User: The target is the DUF2796 domain-containing protein from Thiopseudomonas alkaliphila.

Target sequence: MFSLPRLGAVSFYSLVVFFSAYSSLTAAQPQSALAAHQHGVSQLNIVLEQEQLHLAWQTPAMDVLGFEYLAKTTAEQQQVQQLKQTLQQLENLVTLPAGAQCALQQVELQGAQLSAHTLHDHDHDHDHDHDHDHDHDHDHDHDHDHAEISWHAQLSCAVPKQLTQLSFAPLFAHFPSMQQVQVQLLTSTEQQAATLTAKQSQLQLTP

Starting binder: NSRSRSLLRSLRRMRRFYRLARRLLKRQMRRVRRALRDKGLSRARRRRLRRKLKFLKRFAKSFKRMFKSFERQVRRQMRSQ

A model of the two together, with the target as the first chain:
């Protein structure tokens, strides 16, 4: 009596797809990156050292707001505020193993679209406009910096060896126009690159 | 002002994160370079190590770009006040 275990418990979580169609290989050209390069693709850098987990995500504003200009209407301003609230709650982006006992320490959030000022800016401080760091400016002034949102979460995980899987299914559920998240993972012992999609949103790692 | 101080704290935190990533990458690169000095390596193992070193260099570049982009965003925000 032979059963064919062609669908064994293989690769529930091991599907890593590298697409050369990811425009970063060809569209790593920043000048062509604005509208066409950016749609549906974001970058995620993950660092785990000891108990410290860092998730640093950069995404086109289009894929999280639906526009890349500064908000003008009340409805657009409300979308910006809703996005800020969504990005402050880690569970909207990632599910961590409960056994790792992670606690969110900090979220950093930056982007021109998030910092749009109202028409009436009240500031009674006379700040000196002086940079304390006197570095020469190497900015390649590319428009994609204006159209990107940066998100960085720092977590302390009391049991980091339980960080064997991260699920980004919440990210894809919140941002349905996101087609790919290009991941780079760094731990003390492991380095990998991976591409996540809505259908394959889980990242395996060795803490 | 209060907003500028908050932005500087944010940049300081991101800079600490970038320095952590850079230290880990340098440590990993040193390990790979040390392993590549083994004269007994098979050709296949040597190729794997060289590919890993290339990956680490690309990773370091990507991380630096992310930090520099964040730094520019913060400086732009500070100037617009």

Advisor: Every structure and binding outcome here is computed rather than measured.

User: Does F63L improve or worsen binding?

Advisor: Neither; it is predicted to be neutral. Phe63, on the binder's second helix, rests against target Asn45 and Val47, whereas the smaller leucine only grazes Asn45. The binder shifts and its Gln77 gains a hydrogen bond to target Gln110, perhaps compensating. The starting design remains the reference.

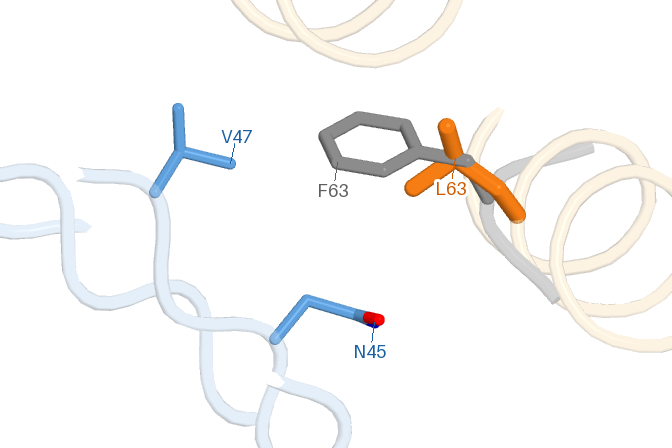
F63L beside target Asn45 and Val47, with the old side chain gray, the new orange and target residues blue. Each close-up shows one of several predicted models, with close polar atoms joined by dashes; the description keeps to bonds found in a majority of the models.

User: Characterise the effect of S62N.

Advisor: Favourable: predicted binding improves. Binder Ser62 hydrogen-bonds to target Gln184; asparagine keeps that bond and also lies against the glutamine, suggesting the larger amide fits better. The binder resettles, its Arg23 forming a salt bridge with target Glu49. This becomes the reference.

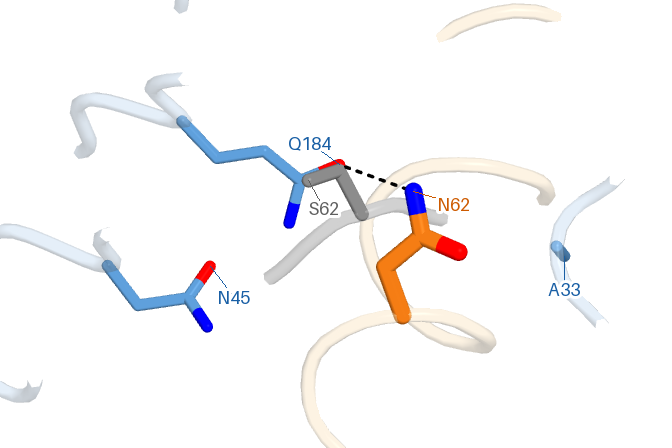
S62N with target Ala33, Asn45 and Gln184.

User: Is F55K a help, a hindrance, or neither?

Advisor: A help, by prediction. Phe55, on the second helix, covers target Gln191, Gln192 and Ala193; lysine touches only Gln191. Flexible lysine may suit this largely polar patch better than a ring, though the binder also moves, bringing its Gln28 against target Thr189 and Glu190. The replacement is carried forward.

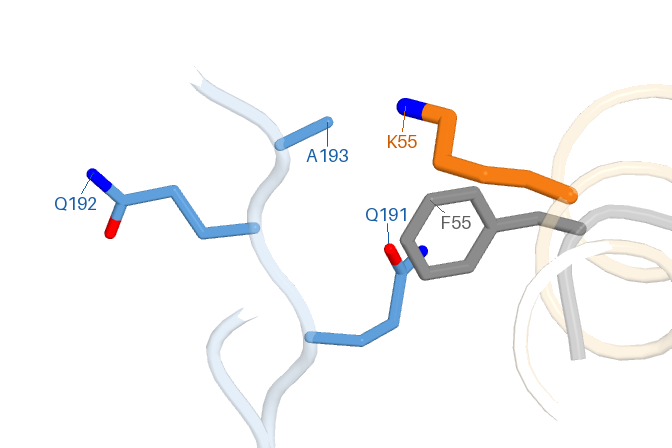
F55K with target Gln191, Gln192 and Ala193.

User: Is S6E likely to gain or lose affinity?

Advisor: Likely neither; predicted affinity holds. Ser6, early in the binder's first helix, has no steady partner. Glutamate reaches target Leu119, which offers its charge nothing to pair with. The reference stands.

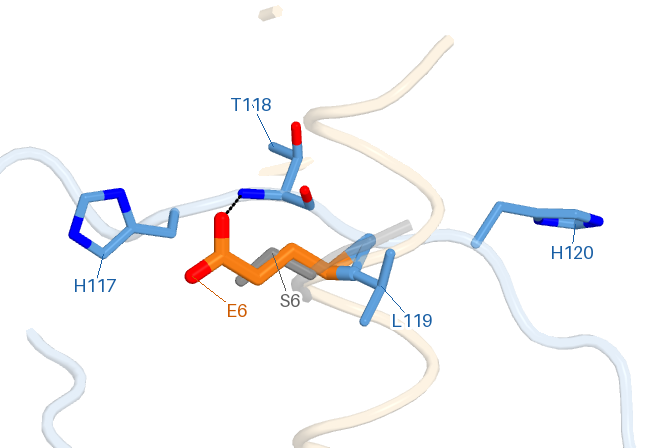
S6E near target His117, Leu119 and His120, with the old binder overlaid on the new pose.

User: Do R13H and F59I together improve or worsen binding?

Advisor: Neither, in the model. On the first helix, histidine loses Arg13's salt bridge to target Glu108 but hydrogen-bonds to Gln106. On the second, isoleucine keeps Phe59's contacts with target Gln184 and Gln191 but releases Gln192 and Ala193. Gains and losses may cancel, and neither replacement is kept.

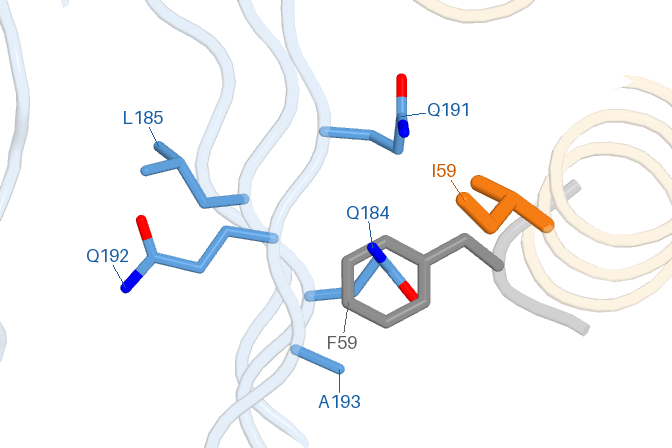
F59I with target Gln184, Gln191, Gln192 and Ala193.

User: What is the effect of F63M?

Advisor: Neutral: computed binding is about the same. Binder Phe63 now touches target Asn45, Val47 and Leu186, and methionine retains only Asn45. As with leucine, losing the ring seems tolerable, although new salt bridges elsewhere could mask a cost. Phe63 stays.

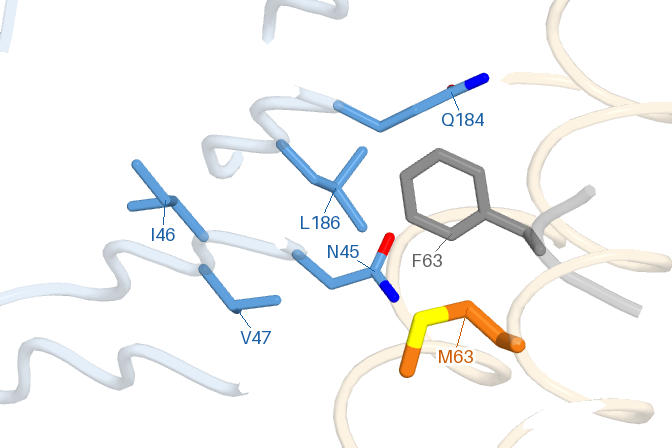
F63M with target Asn45, Val47 and Leu186.

User: What is your verdict on S6R?

Advisor: Neither help nor hindrance, as modelled. Like serine, arginine finds no steady target partner. With both charges neutral in effect, binder position 6 appears peripheral. The reference is unchanged.

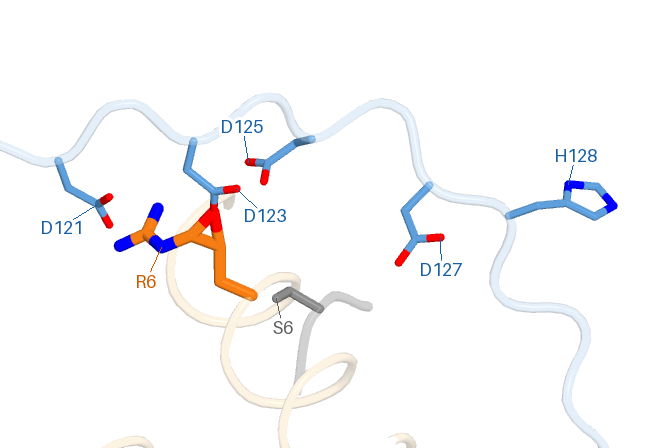
S6R with target Asp121, Asp123, Asp125 and Asp127.

User: Assess whether R76K gains or loses affinity.

Advisor: Affinity is expected to hold. Arg76, late in the second helix, touches target His136 and pairs with Asp139; lysine keeps neither contact. That histidine- and aspartate-rich stretch is probably flexible, so its salt bridges may be worth little. Arg76 stays.

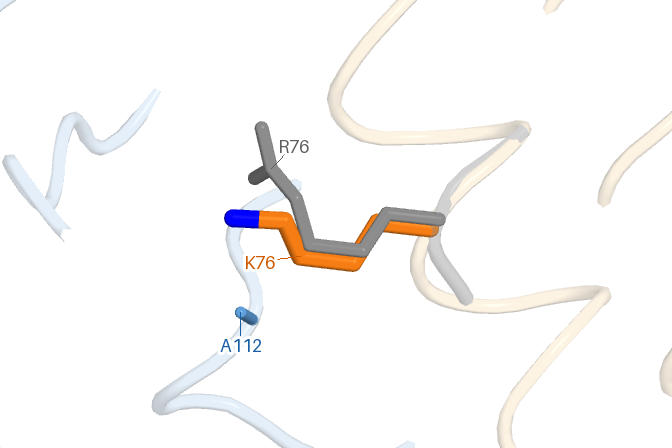
R76K with target Ala112, the old binder overlaid on the new pose.

User: Does R72W improve or worsen binding?

Advisor: It looks neutral in the prediction. One helical turn earlier, binder Arg72 forms a salt bridge with target Asp145. Tryptophan instead leans against His144 and His146, an apparently even trade in the same repetitive stretch. It is not adopted.

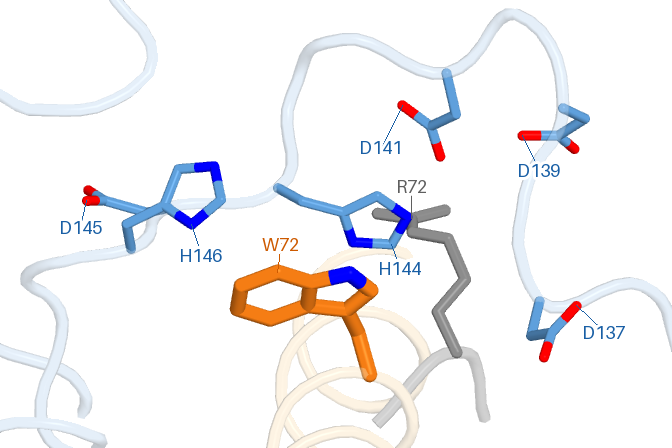
R72W with target His144, Asp145 and His146.

User: Characterise L24F combined with N62K.

Advisor: Strongly unfavourable: predicted binding is far worse. In the reference, first-helix Leu24 sits against target Glu49 and Leu186, while binder Asn62 hydrogen-bonds to Gln184. The variant cannot be placed with confidence, so its contacts are unknown. The ring might crowd its site, or lysine might fit poorly beside Gln184; the pair cannot tell us which. Both are discarded.

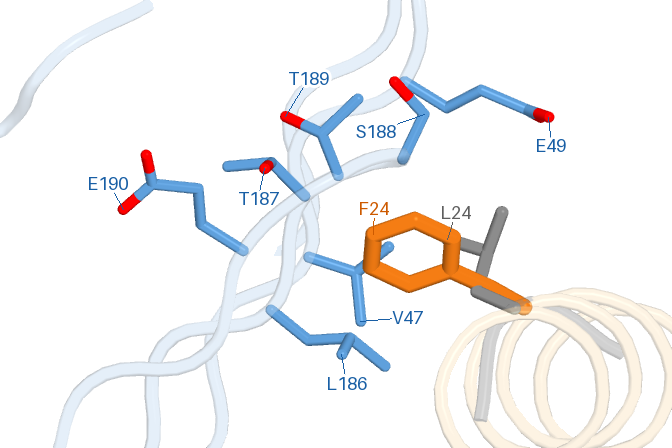
L24F with target Val47, Glu49 and Leu186, the variant overlaid on the earlier design's pose.

User: Would Q28H help or hinder?

Advisor: Neither, by prediction. Gln28, on the first helix, hydrogen-bonds to the target's Thr187 backbone and touches Thr189 and Glu190. Histidine preserves all this and adds Leu186, so either polar side chain seems to suit the loop. The reference keeps glutamine.

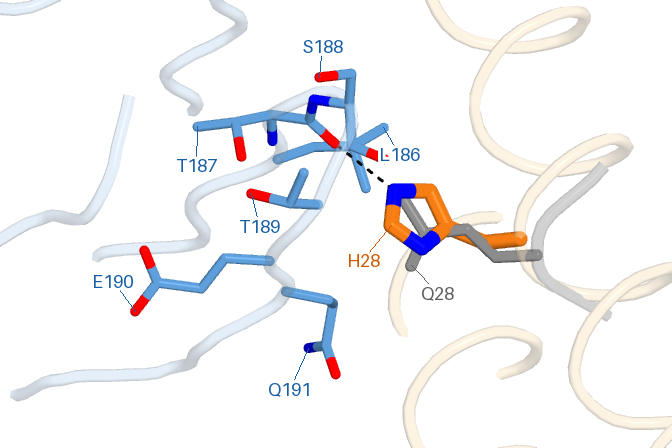
Q28H with target Leu186, Thr187, Thr189 and Glu190.

User: Is Q81K likely to gain or lose affinity?

Advisor: Probably neither, as computed. The binder's terminal Gln81 only brushes target Asp131, and lysine has no lasting contact, so there is seemingly little at stake. The reference stands.

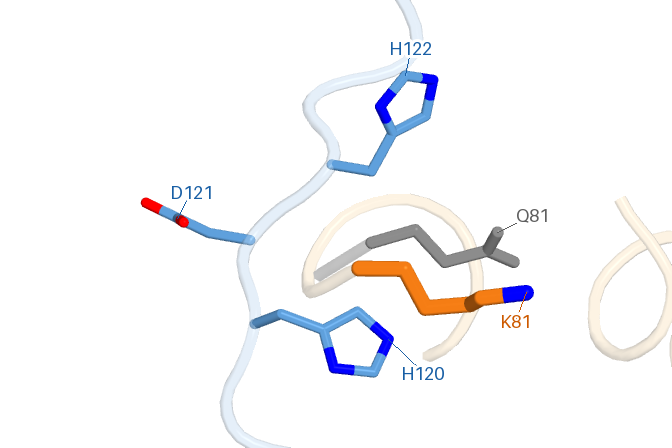
Q81K with target His120, Asp121 and His122, the old binder overlaid on the new pose.

User: Do R58N and F59E improve or worsen binding?

Advisor: They are predicted to worsen it. Binder Arg58 skims target Gln184, and asparagine loses that touch. Glutamate at 59 keeps Gln184 but gives up Gln191 through Ala193, while binder Asn62 loses its hold on Gln184. Trading positive charge for negative against an acidic target may hurt, but neither replacement is isolated. Both are dropped.

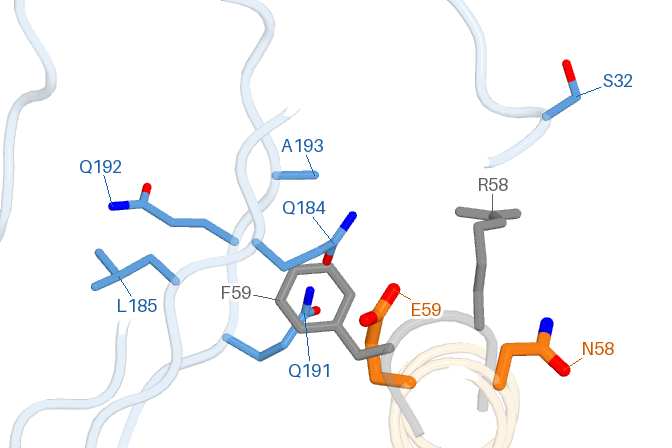
F59E and R58N with target Gln184, Gln191, Gln192 and Ala193.

User: Characterise R13K with F59A.

Advisor: Favourable: modelled binding improves. Lysine keeps binder Arg13's salt bridge to target Glu108 and adds a hydrogen bond to Gln106, combining what arginine and histidine each offer. Alanine retains only Gln191 from Phe59's target contacts, and binder Asn62 loses its hydrogen bond to Gln184. The ring is evidently dispensable here, though credit cannot be divided between the replacements. This becomes the reference.

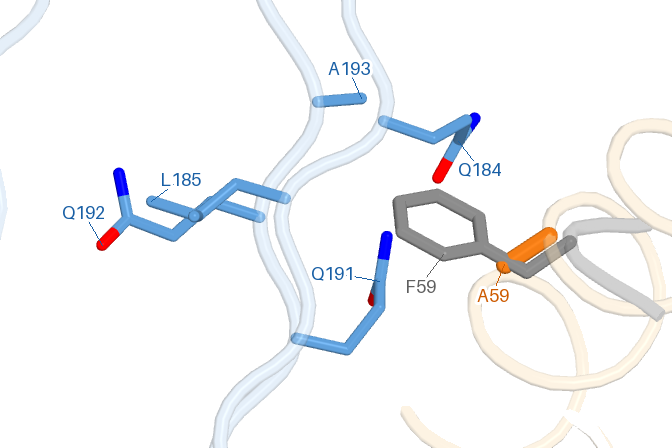
F59A with target Gln184, Gln191, Gln192 and Ala193.

User: Is K55S a help or a hindrance?

Advisor: Neither, in the prediction. Binder Lys55 now just grazes target Gln191, and serine hydrogen-bonds to it. This suggests that the earlier gain owes more to removing phenylalanine than to adding positive charge. Lys55 stays.

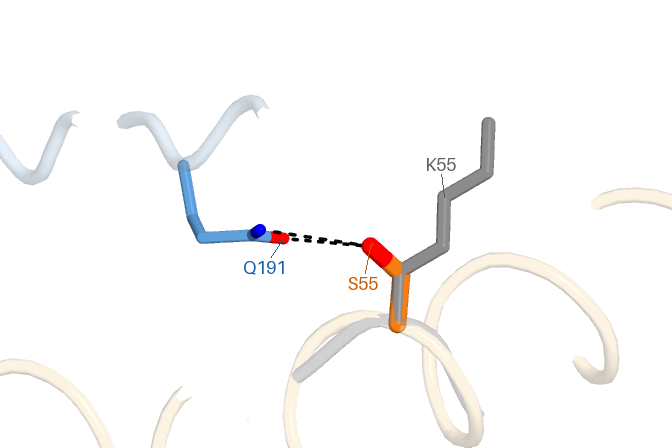
K55S with target Gln191, the old binder overlaid on the new pose.

User: Assess the affinity of L20F with F63Y.

Advisor: It is expected to fall. On the first helix, phenylalanine adds target Glu49 to Leu20's contact with Val47. Tyrosine keeps Phe63's partners and hydrogen-bonds to the target backbone at Ile46 and Gln184. These added contacts do not explain the loss; crowding around Val47 or the cost of burying a hydroxyl might. Neither is kept.

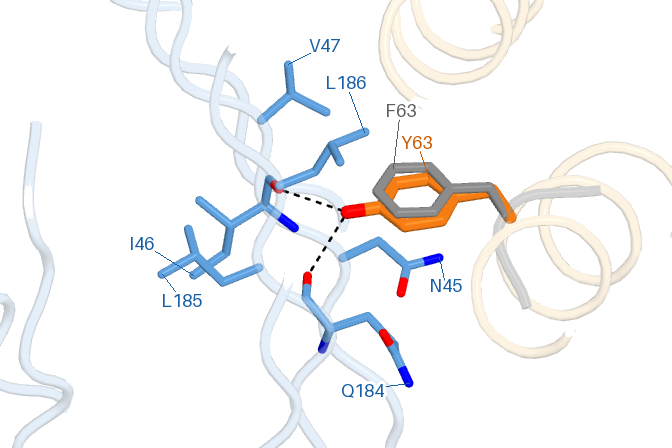
F63Y with target Asn45, Ile46, Val47, Gln184 and Leu186.

User: Does Q77Y improve or worsen binding?

Advisor: Neither; the prediction is about level. Gln77, near the second helix's end, hydrogen-bonds to target Gln110, while tyrosine only brushes Gln110 and Ser115. Binder Arg3 also loses its bond to Ser115, suggesting these outer bonds matter little. The reference stands.

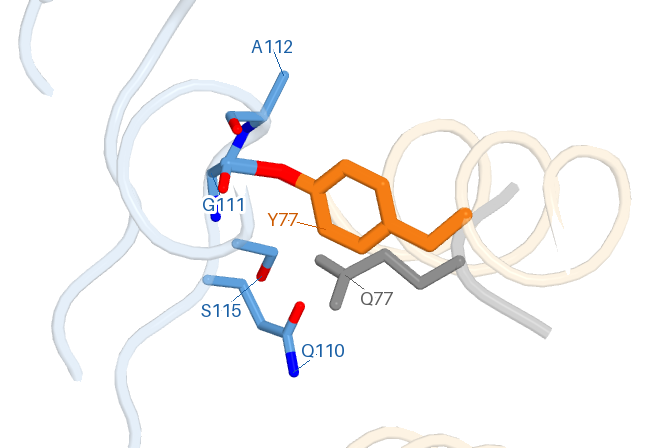
Q77Y with target Gln110, Ala112 and Ser115.

User: Which design is best overall?

Advisor: The one carrying S62N, F55K, R13K and F59A. It is predicted to bind far better than the start, with a confidently modelled interface.

Its sequence: NSRSRSLLRSLRKMRRFYRLARRLLKRQMRRVRRALRDKGLSRARRRRLRRKLKKLKRAAKNFKRMFKSFERQVRRQMRSQ

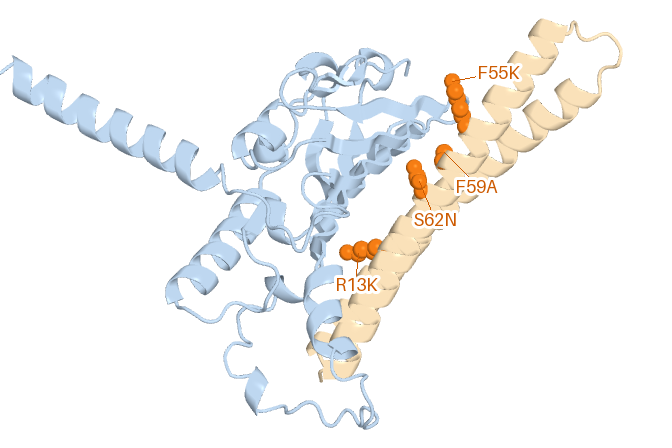
The final complex, with the target pale blue, the binder pale orange and side chains differing from the start as orange spheres.

User: What does this target want from a binder?

Advisor: The predictions favor a hydrophobic core laid across the target's strands. Binder Phe17, Leu20 and Phe63 meet target Val47, binder Leu24 and Leu25 cover Leu186, and binder Met14, Met66 and Phe70 extend the surface toward His152, Ala56 and Ser150. Most are never varied alone, so their role is inferred from contacts; position 63 also tolerates leucine or methionine.

Around that core, the predictions favor lysine at binder position 13 for target Gln106 and Glu108, asparagine at 62 beside Gln184, and glutamine or histidine at 28 for the Thr187 loop. Near target Gln191, lysine or serine suits binder position 55, and alanine suffices at 59, at least alongside Lys13.

Avoid the pairs predicted to weaken binding: L24F with N62K above all, L20F with F63Y, and R58N with F59E. Expect little from replacements near the binder's ends or facing the target's histidine- and aspartate-rich stretch.